Antibody Fv variants against a bacterial metal-binding protein

A loop glutamate, hydrogen-bonded by several heavy-chain residues in the starting antibody, is the most distinctive feature of this site on a bacterial metal-binding protein. The site also takes in the rest of that loop, the target's N-terminus and a neighbouring helix.

Target sequence: MVHGHEVLHMMEGNNYSTKEGLVQAIISKFGPDERFYTCSAEGMTAEELVDFLEVRGKFMPSGNEDFTVDTTKICNH

Starting design: VH: QVQLVQSGAEVKKPGASVKVSCKAFGYTFTKSLIHWVRQAPGQGLEWVGWINPDSGETKYAQKFQGRVTMTRDTSISTAYMELSRLRSDDTAVYYCARLTAFQTPTNPTVWGQGTMVTVSS VL: DIQMTQSPSSVSASVGDRVTIACRASQDVSNFLNWYQQRPGKAPQLLIYAASKLASGVPSRFSGSGSGTDFTLTINSLQPEDFATYYCQQSFDAPLTFGGGTKLEIK

This is the structural model for those sequences.
Amino acid sequence: MVHGHEVLHMMEGNNYSTKEGLVQAIISKFGPDERFYTCSAEGMTAEELVDFLEVRGKFMPSGNEDFTVDTTKICNH
Amino acid sequence: QVQLVQSGAEVKKPGASVKVSCKAFGYTFTKSLIHWVRQAPGQGLEWVGWINPDSGETKYAQKFQGRVTMTRDTSISTAYMELSRLRSDDTAVYYCARLTAFQTPTNPTVWGQGTMVTVSS
Amino acid sequence: DIQMTQSPSSVSASVGDRVTIACRASQDVSNFLNWYQQRPGKAPQLLIYAASKLASGVPSRFSGSGSGTDFTLTINSLQPEDFATYYCQQSFDAPLTFGGGTKLEIK
Repeated sequence: MVHGHEVLHMMEGNNYSTKEGLVQAIISKFGPDERFYTCSAEGMTAEELVDFLEVRGKFMPSGNEDFTVDTTKICNH
Repeated sequence: QVQLVQSGAEVKKPGASVKVSCKAFGYTFTKSLIHWVRQAPGQGLEWVGWINPDSGETKYAQKFQGRVTMTRDTSISTAYMELSRLRSDDTAVYYCARLTAFQTPTNPTVWGQGTMVTVSS
Repeated sequence: DIQMTQSPSSVSASVGDRVTIACRASQDVSNFLNWYQQRPGKAPQLLIYAASKLASGVPSRFSGSGSGTDFTLTINSLQPEDFATYYCQQSFDAPLTFGGGTKLEIK
């Protein structure tokens, strides 16, 4: 299983146009059967993790209707 | 079937330590966190923390930081919770659990049967 | 820490009744809200996850609703085996926190 911090680090320096595109990027990097956890939640699919990170305020606009990770919201940064 | 089986009841004196075990069956032990949750007699549920059995990474509730240590032995699919400097208000049933955010038949939420720890002089 | 407040703390009801239990979070937890049933002397069992989704094997008389801060567990047509204590629990932020419980007793 993969910690959600690794997904936030994957997003650094990259832009995403849709949540579905981010989900596919996660699947491509970590595999389609991978499960994700954070300090409070576990057993999430890539889609469930993206929804969790969004409601936790981890994303920010990056121009052209794209989004990326808010680097000020990555834990211990 | 996925199952968590815990060690037996313990009676301890104040100031002692207790170590509770939790053996996992029916799944790949390193693929899920093990949470520890306690329940004092007649009271509600209190989260103690979790361990990632793959890495050994832990997260503890602030209340237990400095008194709790969670470890595991992957060769026998067993997690452990040790609580030190016991006091009477540590008397509780201690549960280990898989607490999935999004349950499926192949990734179920499962609780151990609980371990009663009694702290009395 | 996110505080979870359940009401009522206890309820007496008869077989066949409809029972509603409320749970309130001190801050927005989205749909990261679980409901557990605990029978006397037993470990808790998951009833509802993601605020409204039935866990595997749970009878359809149980339902959950709500999002954000206000959540409800409803038991339609209460059965003898439903007399237990019910807990809500948020998984939005650590520490994981539970409601104080609602004890459902036979009238």

Structures and outcomes alike are computed, so every effect on binding is a prediction that has not been measured experimentally. HC and LC mark the antibody's heavy and light chains, and numbering runs sequentially along each chain. Each candidate is made from the incumbent, the best design so far, and compared with it.

1. What does LC F92→I do in CDR-L3, where the phenylalanine lies against target V55 and R56 and its backbone hydrogen-bonds to target S40 and R56? Result: The modelled interaction is about as strong as before, and the incumbent stays. Isoleucine loses the bond to R56, keeps the other contacts and adds target F52, while HC T100 gains a hydrogen bond to the backbone of target E42. The gains and the loss may cancel.

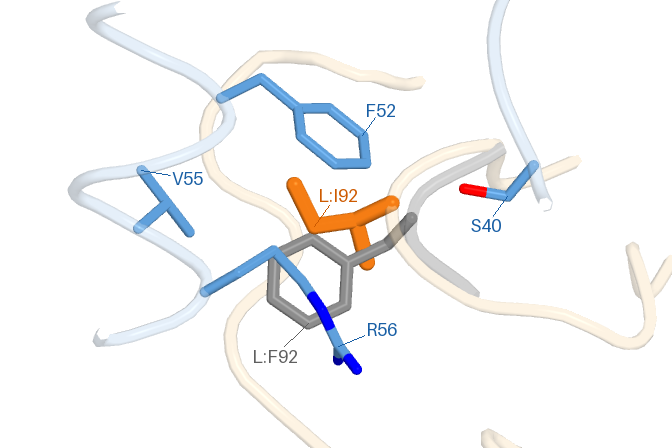
LC F92→I is shown with the old side chain in gray, the new one in orange, and target S40, F52, V55 and R56 in blue. In every panel, a dashed line is a polar contact in that particular model; only those that persist from model to model count as bonds in the text.

2. HC L33, in CDR-H1, rests against target M1, Y37 and E42, and its backbone hydrogen-bonds to E42. How does HC L33→N fare? Result: The modelled interaction gets far weaker, and leucine is kept. The candidate cannot be placed reliably on the target, so its contacts are unknown. Asparagine is close to leucine in size but polar, which suggests that this spot needs a nonpolar surface.

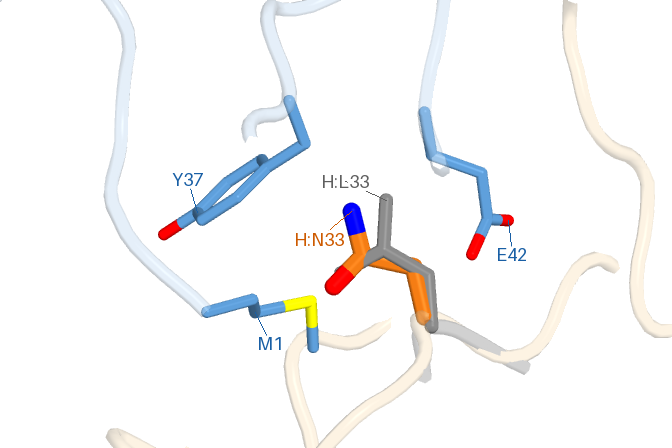
HC L33→N is laid onto the incumbent's pose, beside target M1, Y37 and E42.

3. What follows from HC N52→E, replacing a CDR-H2 asparagine that touches target M1 and hydrogen-bonds to target Y37? Result: A much weaker modelled interaction, with no dependable binding geometry, leaves the incumbent in place. Glutamate is longer and charged, and it lacks the amide's hydrogen-bond donor. Any of these differences could upset the pairing with the tyrosine.

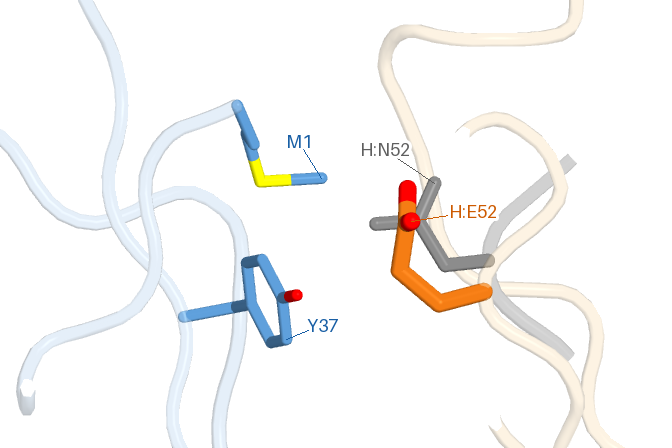
HC N52→E appears with target M1 and Y37.

4. How does HC L33→F compare, with an aromatic ring in place of the leucine that meets target M1, Y37 and E42? Result: The modelled interaction weakens sharply, and the substitution is dropped. No trustworthy pose emerges. Phenylalanine is also nonpolar, so hydrophobicity alone seems insufficient here, and size or shape probably matters too.

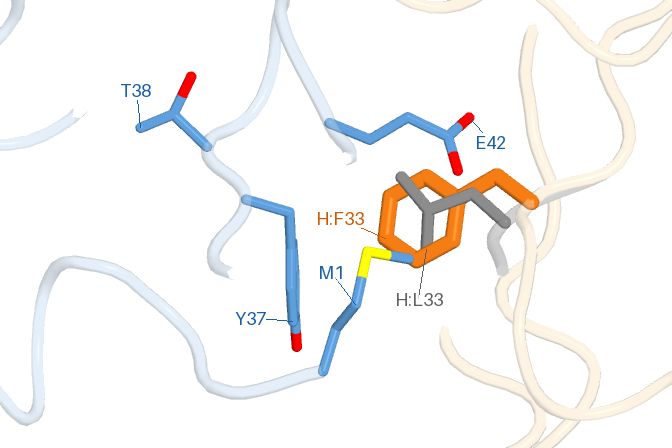
HC L33→F is drawn near target M1, Y37, T38 and E42.

5. LC S91, in CDR-L3, hydrogen-bonds to target S40 through its backbone. What is the effect of LC S91→L? Result: Serine stays, because the modelled interaction becomes far weaker. The placement of the antibody is uncertain. A backbone bond needs no particular side chain, but a larger, greasy one may disturb the loop that presents it.

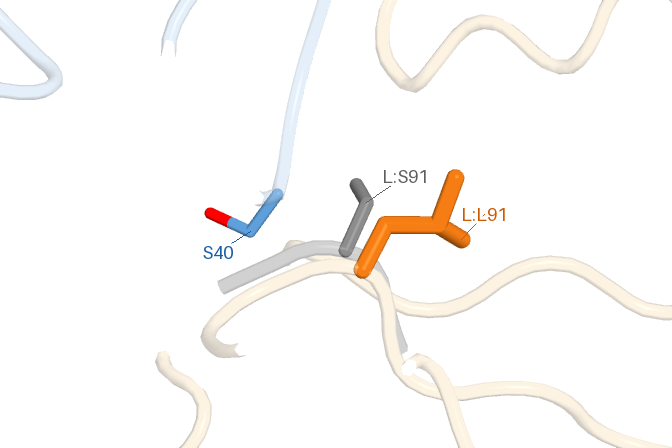
LC S91→L is shown beside target S40.

6. What happens with LC F92→L, where the phenylalanine covers target V55 and R56 and makes backbone hydrogen bonds to target S40 and R56? Result: Little changes in the strength of the modelled interaction, and the incumbent is retained. Leucine preserves those contacts and also reaches target F52. With phenylalanine, isoleucine and leucine performing alike, this patch of helix appears to accept several hydrophobic shapes.

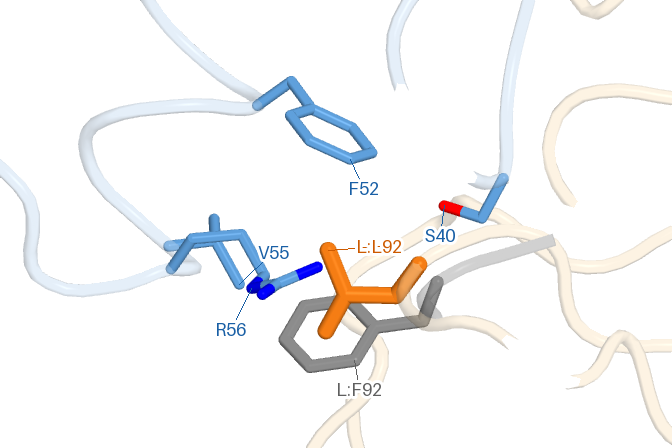
LC F92→L appears with target S40, F52, V55 and R56.

7. HC K31, in CDR-H1, only grazes target M1. How does HC K31→R fare? Result: The modelled interaction holds about level, so lysine remains. Arginine makes similarly marginal contact with M1. Exchanging one long, positive side chain for another at the rim probably alters little that the target encounters.

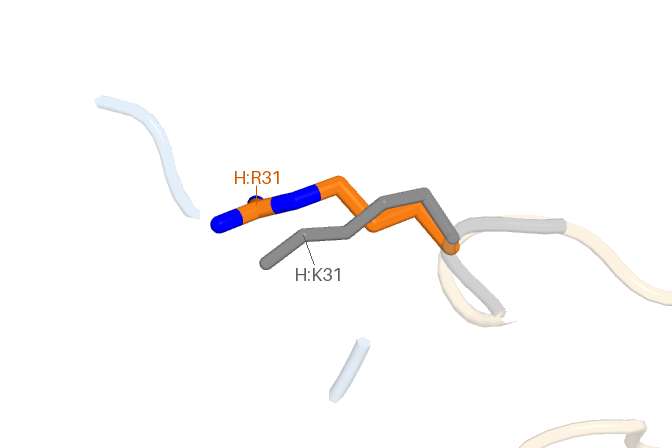
HC K31→R is shown with no target residue close enough to be drawn.

8. What does HC W50→V do in CDR-H2, where tryptophan lies against target Y37 and C39 and hydrogen-bonds to the backbone of C39? Result: The modelled interaction is far weaker, and tryptophan is kept. The model settles on no reliable complex. Valine has neither the broad face of the indole ring nor its NH donor, so both packing and hydrogen bonding are likely to suffer.

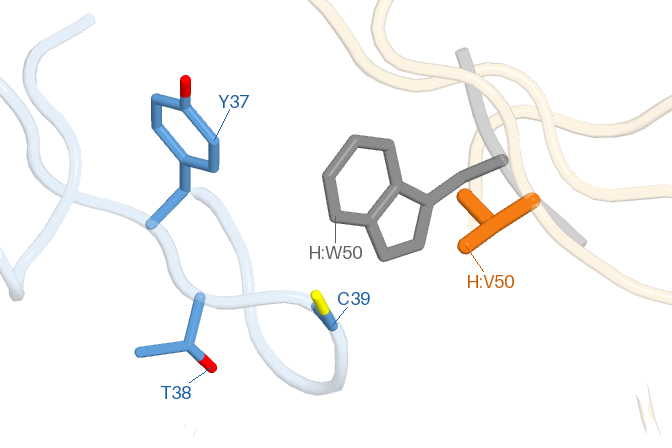
HC W50→V is drawn with target Y37, T38 and C39.

9. LC D93, in CDR-L3, touches target R56, forms a salt bridge with it and makes a backbone hydrogen bond to target S40. What comes of LC D93→G? Result: The modelled interaction is essentially unchanged in strength, and the incumbent stands. Glycine keeps only the bond to S40. The salt bridge therefore seems to add little, as often happens when water competes for both charges.

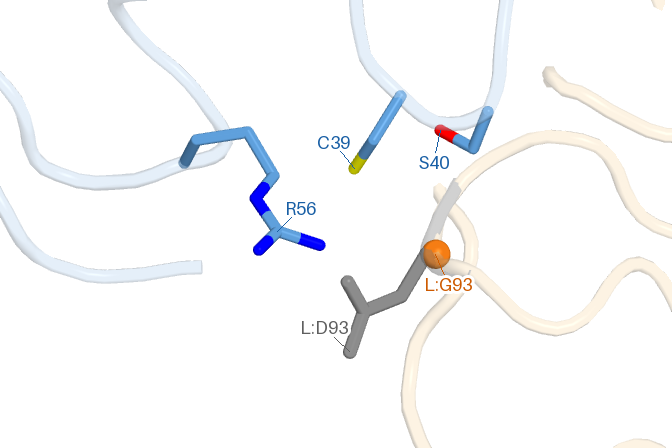
LC D93→G appears beside target C39, S40 and R56.

10. How does HC T100→V compare, at a CDR-H3 threonine that only brushes target E42? Result: The modelled interaction gets stronger, and this candidate becomes the incumbent. Valine has just as little contact with E42, so the contacts do not explain the gain. Replacing a hydroxyl with a methyl group while keeping the branched shape might suit the loop's own packing.

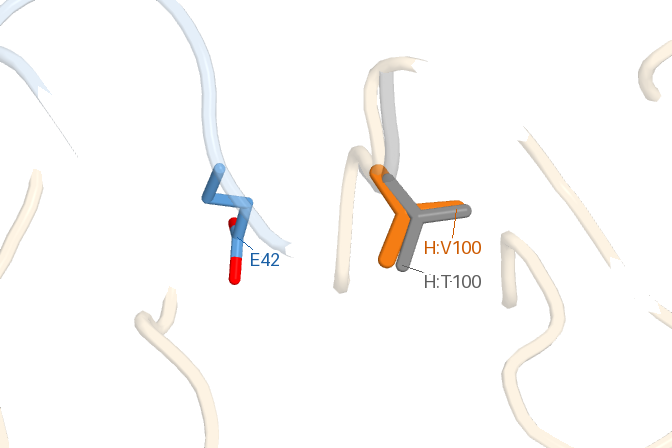
HC T100→V is shown near target E42.

11. What is the effect of HC W50→I, replacing the indole that spans target Y37 and C39 and bonds to the latter's backbone? Result: The modelled interaction weakens greatly, and the incumbent keeps its tryptophan. There is no credible pose to inspect. Isoleucine is a little larger than valine but likewise lacks a flat ring and a donor, and these candidates cannot tell us which loss matters more.

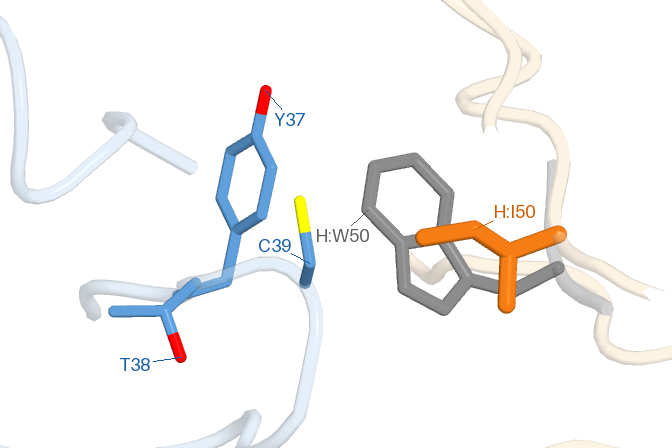
HC W50→I is drawn beside target Y37, T38 and C39.

12. HC N52 contacts target M1 and hydrogen-bonds to target Y37. What happens with HC N52→W? Result: Asparagine is retained, since the modelled interaction turns out much weaker. The candidate's position on the target is unresolved. Tryptophan and glutamate differ greatly in chemistry, yet both are larger than asparagine, which suggests a confined space suited to a small polar group.

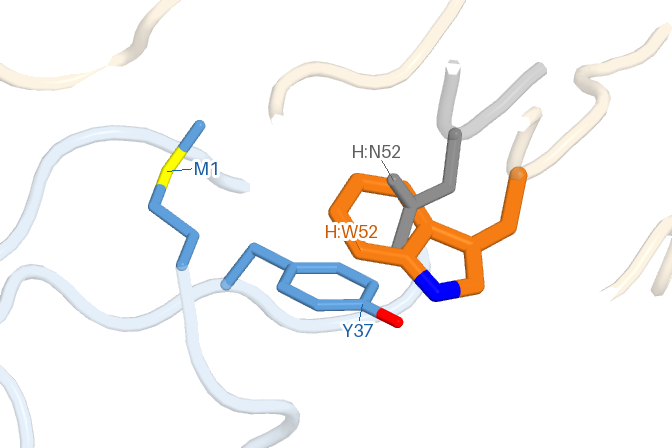
HC N52→W appears near target M1 and Y37.

13. What does LC A94→I do in CDR-L3, where alanine sits against target C39? Result: The modelled interaction gets weaker, and alanine stays. Isoleucine touches both C39 and target S40, while HC V100 gains contact with target E42 and HC A101 with target A41. However, HC H35 loses its hydrogen bond to E42, HC W50 its packing against target Y37, and HC N52 its contact with target M1. The added bulk may shift the target loop within the heavy chain's grip.

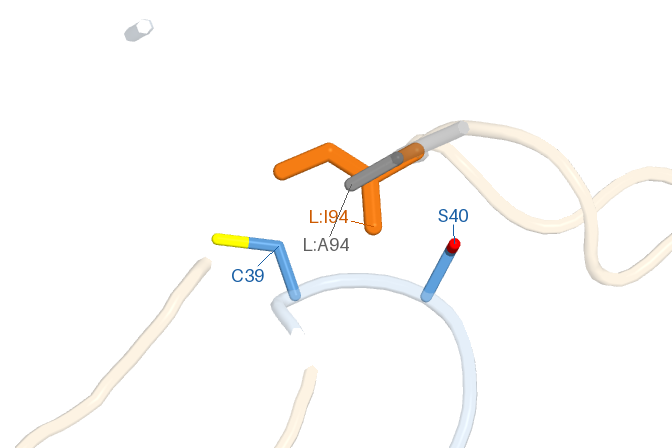
LC A94→I is shown with target C39 and S40.

14. LC F32, in CDR-L1, leans on target F52 in the helix. How does LC F32→Y fare? Result: A stronger modelled interaction makes this the incumbent, with HC V100 carried along. Tyrosine still lies against F52, now hydrogen-bonds to its backbone and also touches target V55. The likely benefit is that the hydroxyl adds a polar anchor without sacrificing the ring's packing.

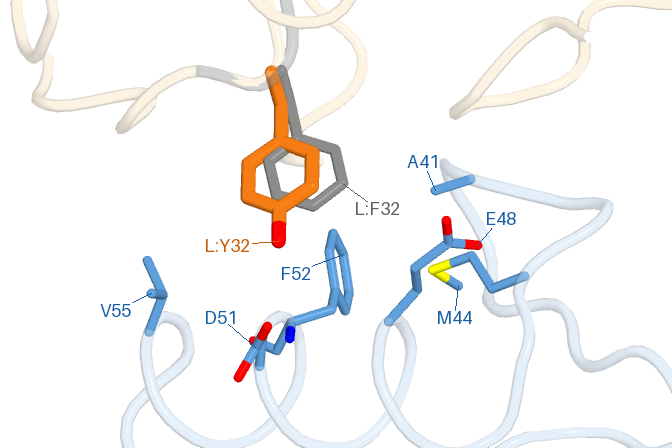
LC F32→Y is drawn with target A41, M44, E48, D51, F52 and V55.

15. What does HC L33→F do in the present incumbent, where leucine contacts target M1, Y37 and E42 and bonds to E42 through its backbone? Result: The modelled interaction is again far weaker, so leucine remains. This time the pose can be read: phenylalanine keeps the leucine's contacts, but HC N52 loses both its contact with M1 and its hydrogen bond to Y37. The larger ring appears to fit at its neighbour's expense.

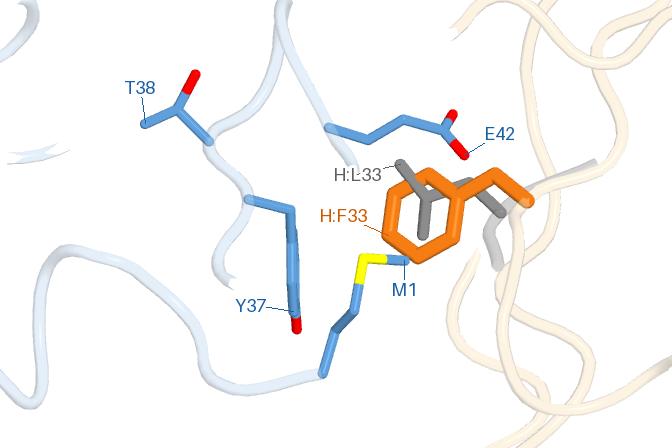
HC L33→F appears with target M1, Y37, T38 and E42.

16. How does LC S91→N compare, at the serine whose backbone hydrogen-bonds to target S40? Result: The modelled interaction strengthens, and the substitution joins the incumbent. Asparagine makes the same backbone bond and no new contact with the target, so the contacts leave the gain unexplained. Leucine, of similar size, fares far worse in the starting design, which points to polarity or shape as the difference.

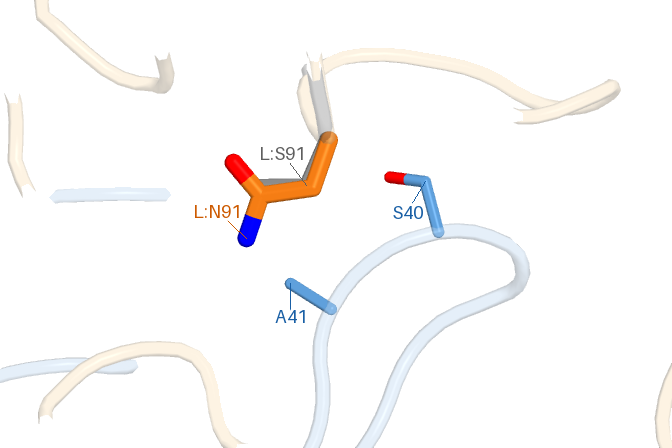
LC S91→N is shown beside target S40 and A41.

The best design overall carries HC T100→V / LC F32→Y / LC S91→N. Its modelled interaction is far stronger than that of the starting design, and its interface is predicted with confidence.

Final design: VH: QVQLVQSGAEVKKPGASVKVSCKAFGYTFTKSLIHWVRQAPGQGLEWVGWINPDSGETKYAQKFQGRVTMTRDTSISTAYMELSRLRSDDTAVYYCARLVAFQTPTNPTVWGQGTMVTVSS VL: DIQMTQSPSSVSASVGDRVTIACRASQDVSNYLNWYQQRPGKAPQLLIYAASKLASGVPSRFSGSGSGTDFTLTINSLQPEDFATYYCQQNFDAPLTFGGGTKLEIK

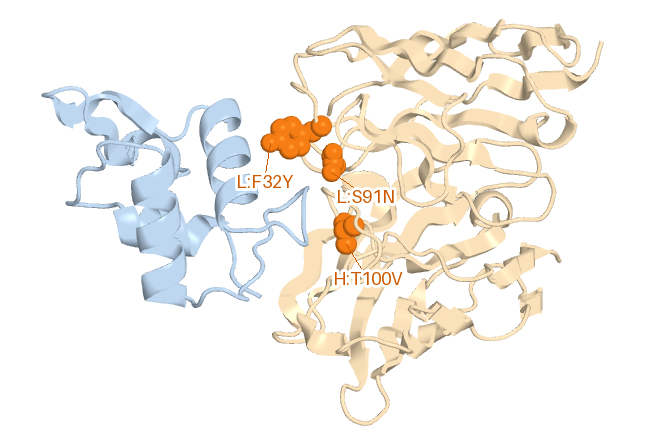
The whole final complex is shown with the target in pale blue, the binder in pale orange and the side chains that differ from the start as orange spheres.

What does this target want from a binder? The predictions favor a close fit around its loop from Y37 to E42. Target E42 takes hydrogen bonds from HC S32 and H35 and from the backbones of HC L33 and A101. Around target M1, Y37 and C39, the preferred side chains are a medium aliphatic one at HC 33, an indole at HC 50 and a small amide at HC 52, with HC E57 also bonding to Y37. Target S40 is held by the backbone of LC 91 to 93, and asparagine is the best residue tried at LC 91.

Toward the helix, the predictions favor tyrosine at LC 32, which combines packing with a hydrogen bond, while HC F102, left unvaried, covers target M44 and E48. Valine is preferred to threonine at HC 100. There is latitude for other hydrophobic residues at LC 92, glycine at LC 93 and arginine at HC 31. The models argue against asparagine or phenylalanine at HC 33, small branched residues at HC 50, larger residues at HC 52, leucine at LC 91 and added bulk at LC 94.